# Side-chain changes in a minibinder against a ribonuclease inhibitor

The starting design was an 89-residue helical minibinder, set against the ribonuclease inhibitor of Dyadobacter chenwenxiniae. All structures and changes in binding described here were predicted, not measured.

Target: MKIQLTIQGSSIRGISSFYDEINRVFMADEEWQIADSLDALDDLLYGGFGAARGATELEINWADVEFSRTALGYEETKRYYLGKLKPGSPFNKAFFLEKLKALNNGNGKTYFDLVMEIFSSHANITILTNQR

Starting design: SLTAREKLDKLKEKFEKAETLEDVINVARQLAQLFKQTGGEGYESGPNTPRAAIIKLENISSLEEAKEIVRGLIKFVEVFVKAYEKWLQ

The binder's second helix lay across the target's Trp32, Phe49 and Ala40. The following loop reached target Phe91 and Asn92, Arg51 on the third helix paired with target Asp42 and Asp43, and Trp87 on the fourth rested against the target's loop from Pro87 to Phe91.

## 1. Arg29 to His

Arg29, on the binder's second helix, packed against target Trp32 and Phe49. With histidine there, binding probably persisted unchanged, and arginine was kept. His29 touched only Phe49, suggesting that the Trp32 contact was dispensable in this pose.

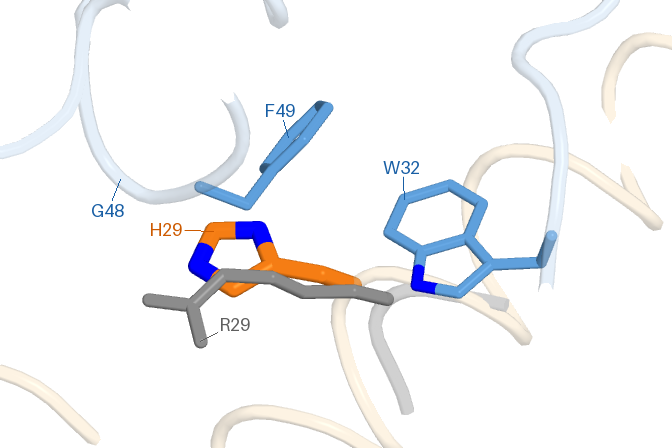
Arg29 to His near target Trp32, Gly48 and Phe49, with the old side chain gray, the new one orange and target residues blue. Dashes in these pictures mark polar contacts in a single prediction; only those that persist from model to model count as bonds in the text.

## 2. Gln33 to Ser

Gln33, one turn further along, touched target Trp32, Ile34 and Ala40 and hydrogen-bonded to the Ala35 backbone. The prediction for serine was better binding, and this became the best design so far. Ser33 packed against target Ala40 and bonded to its backbone. The pose shifted, bringing binder Leu2 against the target while Glu22 lost its salt bridge to target Arg53. The shorter side chain may have let the helix settle more favorably.

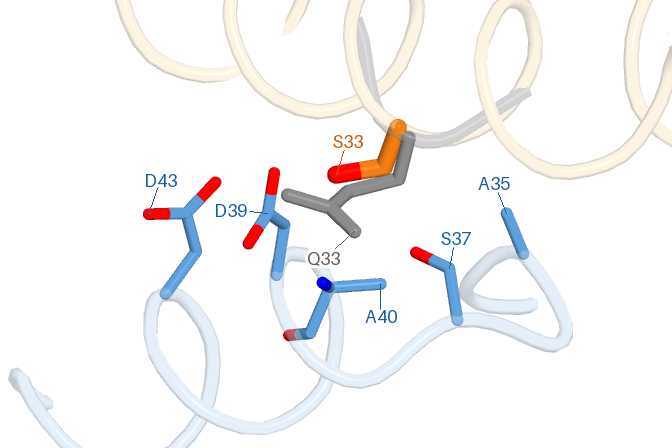
Gln33 to Ser near target Ala35, Asp39 and Ala40, with the old binder laid onto the new pose.

## 3. Arg29 to His, with Ser33 present

Binder Arg29 now lay against target Asp43. Here the histidine change decreased the predicted affinity and was dropped. His29 hydrogen-bonded to Asp43 and touched target Trp32 and Phe49, but the pose moved and the binder's first two residues lost their contacts. The cost of this change apparently depended on the surrounding pose.

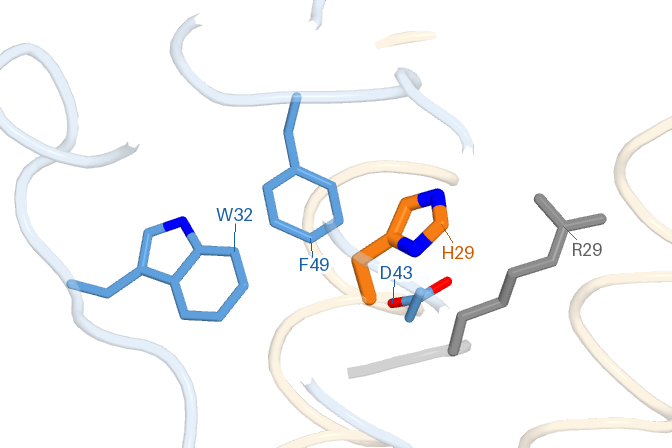
Arg29 to His near target Trp32, Asp43 and Phe49.

## 4. Glu44 to Asn

Glu44, in the loop after the binder's second helix, had no steady target contact. The asparagine variant's affinity was estimated to be far lower than that of the best design so far. No reliable pose emerged, and the contacts offered no explanation.

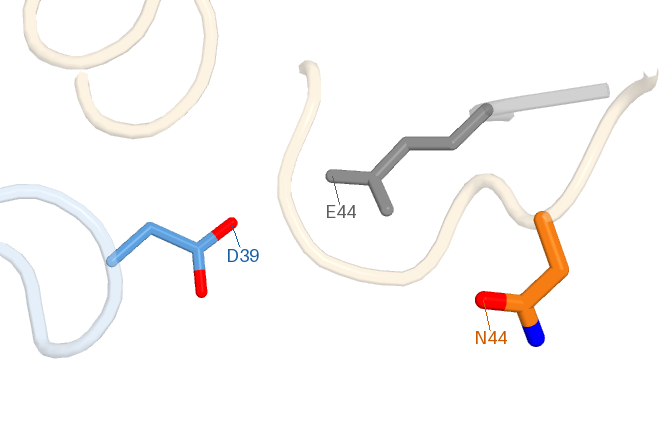
Glu44 to Asn near target Asp39.

## 5. Leu34 to Ile

Leu34, on the binder's second helix, packed against target Ala35. With isoleucine, predicted binding went down. Ile34 made no steady contact, and the pose shifted, releasing the binder's N-terminus. Branching closer to the backbone may have suited this helical position less well.

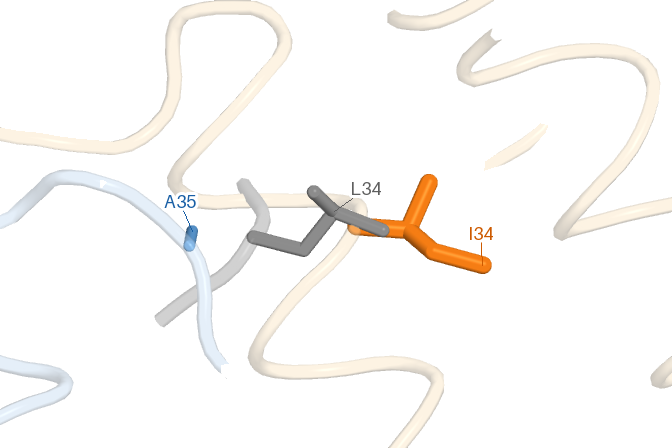
Leu34 to Ile near target Ala35.

## 6. Thr38 to Trp

Thr38, ending the same helix, grazed target Pro90 and Phe91. Tryptophan likely made a much looser binder. The complex could not be placed with confidence, perhaps because the large ring had no room.

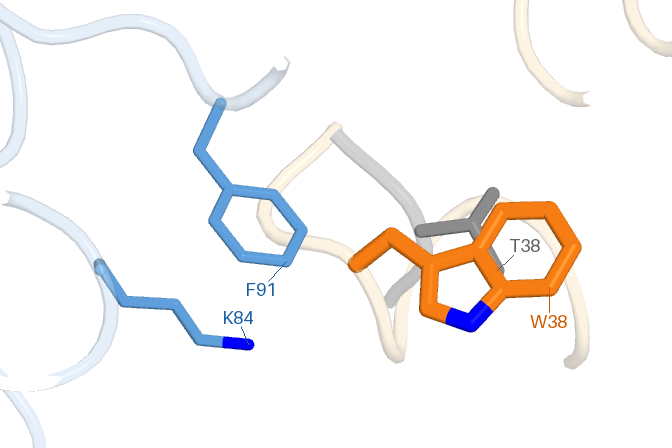
Thr38 to Trp near target Lys84 and Phe91.

## 7. Tyr43 to Trp

The binder's loop residue Tyr43 packed against target Phe91 and Asn92. For the tryptophan variant, binding probably deteriorated sharply. No dependable pose was found, suggesting that a double ring was too bulky here.

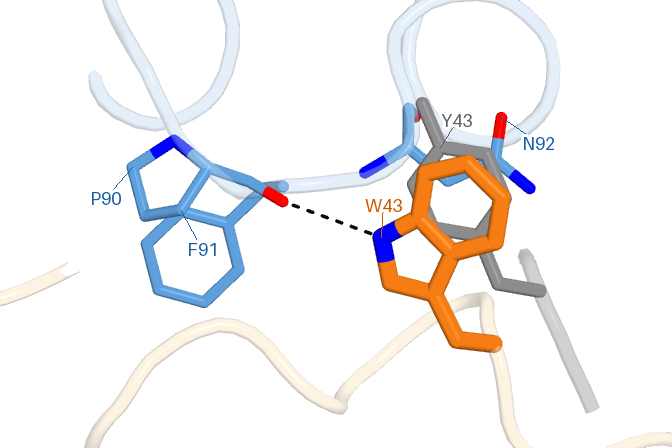
Tyr43 to Trp near target Pro90, Phe91 and Asn92.

## 8. Leu2 to Thr

Leu2, near the binder's N-terminus, touched the target's Gln33 and bonded to it through its own backbone. The computed verdict on threonine was worse binding. Thr2 made no steady contact, and binder Ser1 lost its hydrogen bond to target Asp20. Leucine's longer nonpolar side chain may have held the terminus in place.

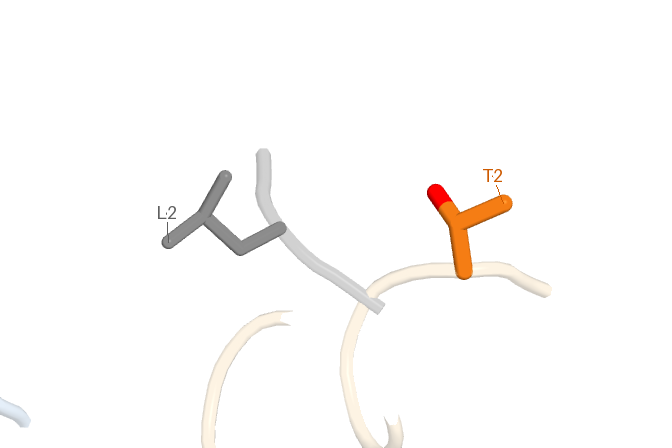
Leu2 to Thr, with the old binder laid onto the new pose and no target residue close enough to show.

## 9. Lys36 to Tyr

Lys36, on the binder's second helix, formed a salt bridge with target Asp39. Changing it to tyrosine greatly increased the predicted affinity, giving a new best design so far. Tyr36 packed against target Ser37, Asp39, Ala40 and Asp43, and hydrogen-bonded to Asp43. The pose shifted, restoring binder Glu22's salt bridge and giving up the N-terminal contacts. A broad ring with a hydrogen-bond donor seemed to suit this acidic patch better than a flexible positive charge.

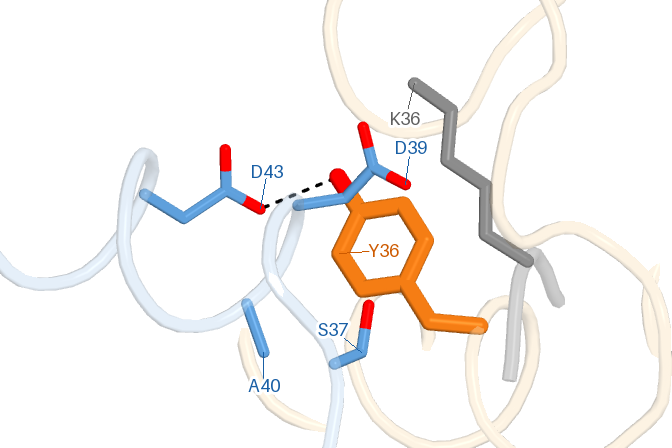
Lys36 to Tyr against target Ser37, Asp39, Ala40 and Asp43.

## 10. Glu41 to Met and Tyr84 to Leu

Binder Glu41, in the loop, touched target Ser37, Phe91 and Phe96, hydrogen-bonded to Tyr80 and paired with Lys84, despite lying near acidic Asp39. The binder's Tyr84, on the fourth helix, brushed target Pro90 and Phe91. The double variant's affinity was estimated to be far below that of the best design so far. Met41 touched only target Phe95, and Leu84 skimmed Pro90. Losing glutamate's polar bonds was a plausible cause, although neither change was tested alone.

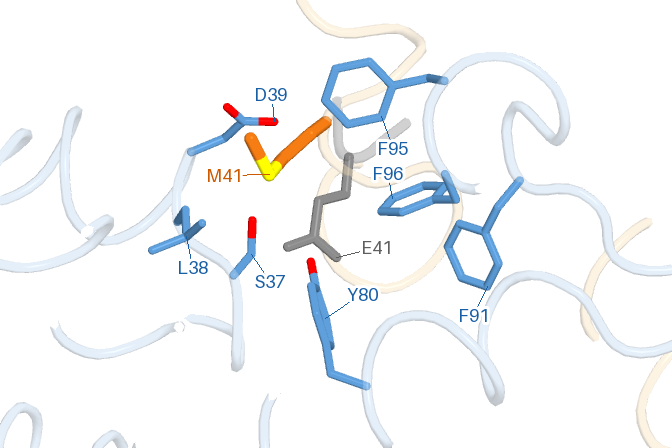
Glu41 to Met near target Ser37, Tyr80, Phe91 and Phe95.

## 11. Lys14 to Val and Ala83 to Val

Lys14, on the binder's first helix, paired with target Glu31, while Ala83, on the fourth, lightly touched target Pro90. With both changed to valine, predicted binding stayed about level, and neither was kept. Val14 lost the salt bridge and Val83 remained marginal, suggesting that this charge pair contributed little.

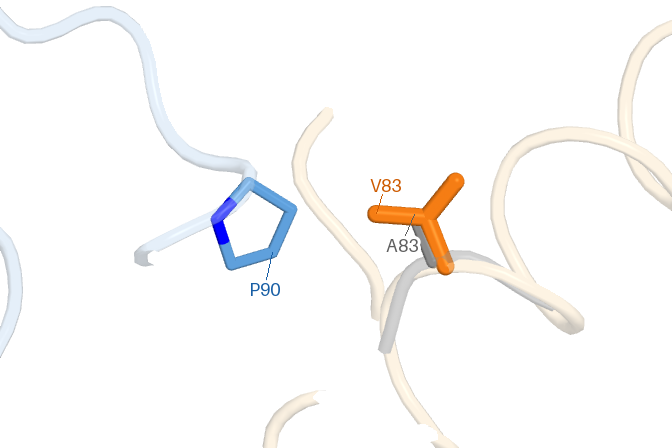
Ala83 to Val near target Pro90.

## 12. Gln30 to Asn and Gly40 to Gln

Gln30, on the binder's second helix, packed against target Trp32, and loop residue Gly40 grazed target Phe91. Asparagine and glutamine in their places likely made a far looser binder. No credible pose remained. Either the shorter reach at position 30 or crowding at position 40 could have been responsible.

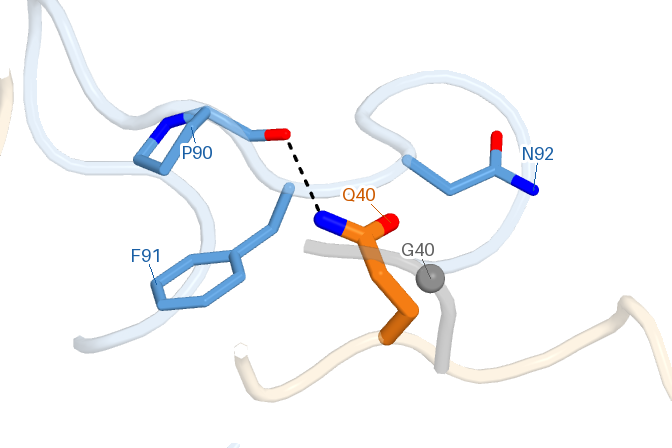
Gly40 to Gln near target Pro90, Phe91 and Asn92.

## 13. Tyr43 to Leu and Glu44 to Asn

In the binder's loop, Tyr43 touched target Asn92 and Glu44 still lacked a steady partner. With leucine and asparagine together, binding probably improved, and this became the best design so far. Leu43 kept the Asn92 contact, and Asn44 packed against target Asp39. Binder Glu41 traded its bonds to target Tyr80 and Lys84 for hydrogen bonds to Ser37 and the backbone of Leu38 and Asp39. Removing a negative charge near Asp39 may have helped, but Asn44 had fared very poorly in design 4, so any benefit presumably depended on Leu43, Tyr36 or both.

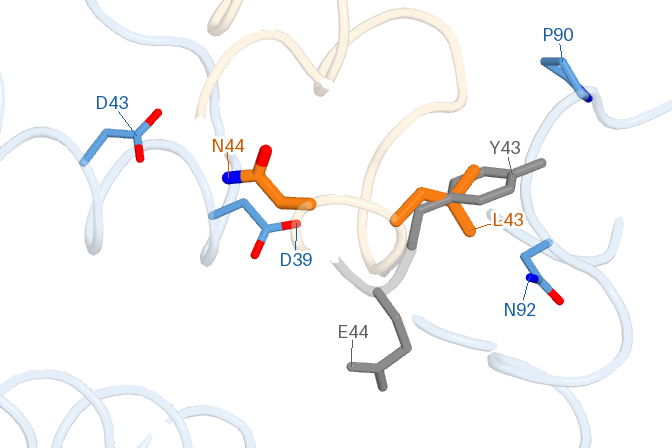
Tyr43 to Leu and Glu44 to Asn near target Asp39, Asp43, Pro90 and Asn92.

## 14. Gly39 to Phe

The binder's loop residue Gly39 skimmed target Pro90, Phe91 and Asn92. The prediction for phenylalanine was much weaker binding. Phe39 packed against Pro90, but binder Glu41 lost its hold on target Ser37. The ring may have distorted a turn that needed glycine's small size or flexibility.

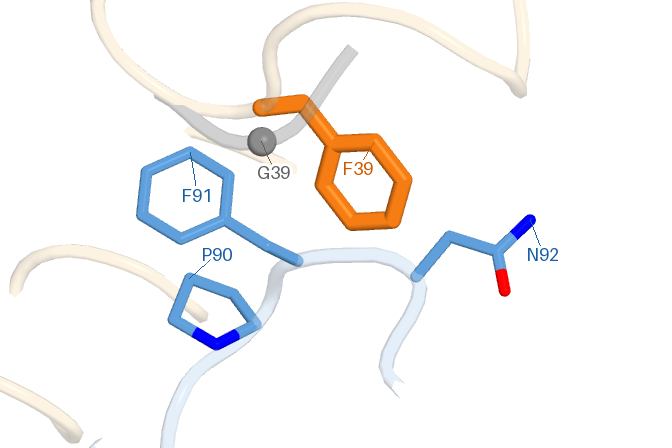
Gly39 to Phe near target Pro90, Phe91 and Asn92.

## 15. Leu43 to Gln

Binder Leu43 rested on target Asn92. The glutamine change did not appreciably alter the predicted affinity, and leucine stayed. Gln43 only brushed target Asp39 and Asn92, suggesting that nonpolar packing here was not essential.

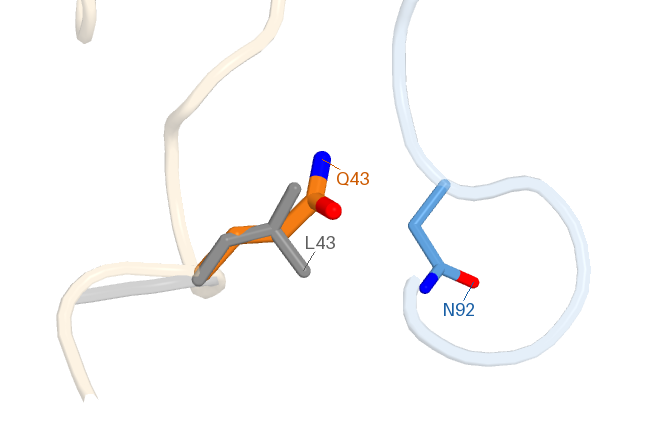
Leu43 to Gln near target Asn92.

## 16. Glu58 to Met

Glu58, on the binder's third helix, was in slight contact with target Tyr46. The methionine variant's affinity was estimated to be close to that of the best design so far, and it was not adopted. Met58 made no steady contact, consistent with a peripheral position.

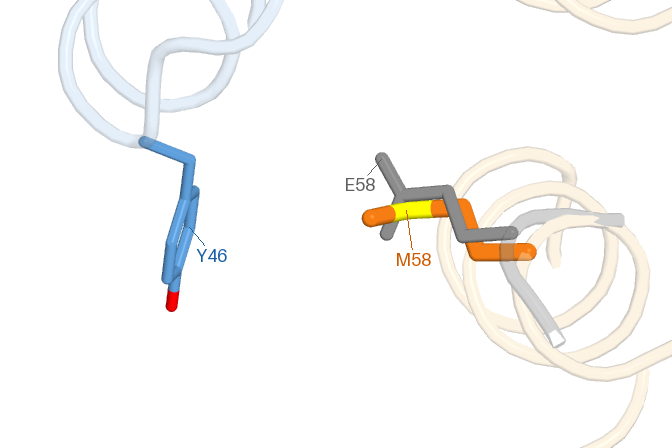
Glu58 to Met near target Tyr46.

## The final design and the target's preferences

Design 13 was the best overall, combining Gln33 to Ser, Lys36 to Tyr, Tyr43 to Leu and Glu44 to Asn. It had a confidently modelled interface and was predicted to bind far better than the starting design.

Final design: SLTAREKLDKLKEKFEKAETLEDVINVARQLASLFYQTGGEGLNSGPNTPRAAIIKLENISSLEEAKEIVRGLIKFVEVFVKAYEKWLQ

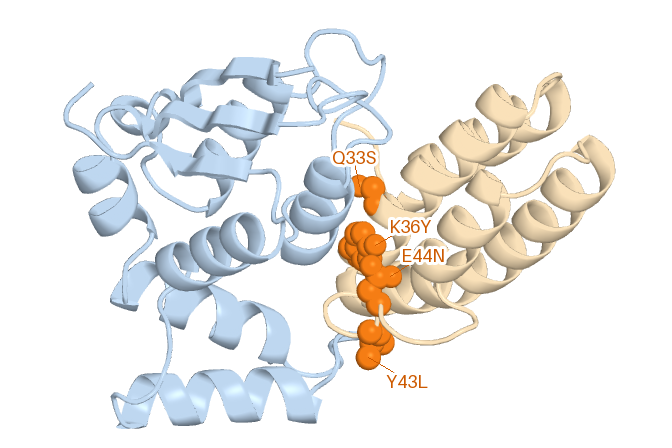
The final complex, with the target pale blue, the binder pale orange and the changed side chains as orange spheres.

The predictions favored a binder with a small polar serine at position 33 and a tyrosine at 36, covering the target's acidic surface around Asp39 and Asp43. Binder Glu41 supplied hydrogen bonds around target Ser37, and Arg51 paired with target Asp42 and Asp43. Arg29 and Gln30 covered target Trp32, while Trp87 lay along the Pro90 loop. Arg51 and Trp87 were never varied, so their importance was inferred from contacts alone.

In the binder's loop, the predictions favored leucine or glutamine at 43 alongside asparagine at 44, and they preferred leucine to isoleucine at helical position 34. They argued most consistently against adding bulky aromatic groups at 38, 39 or 43, facing target residues Pro90 to Asn92, and against assuming that a change would behave alike once its neighbors or the pose had altered.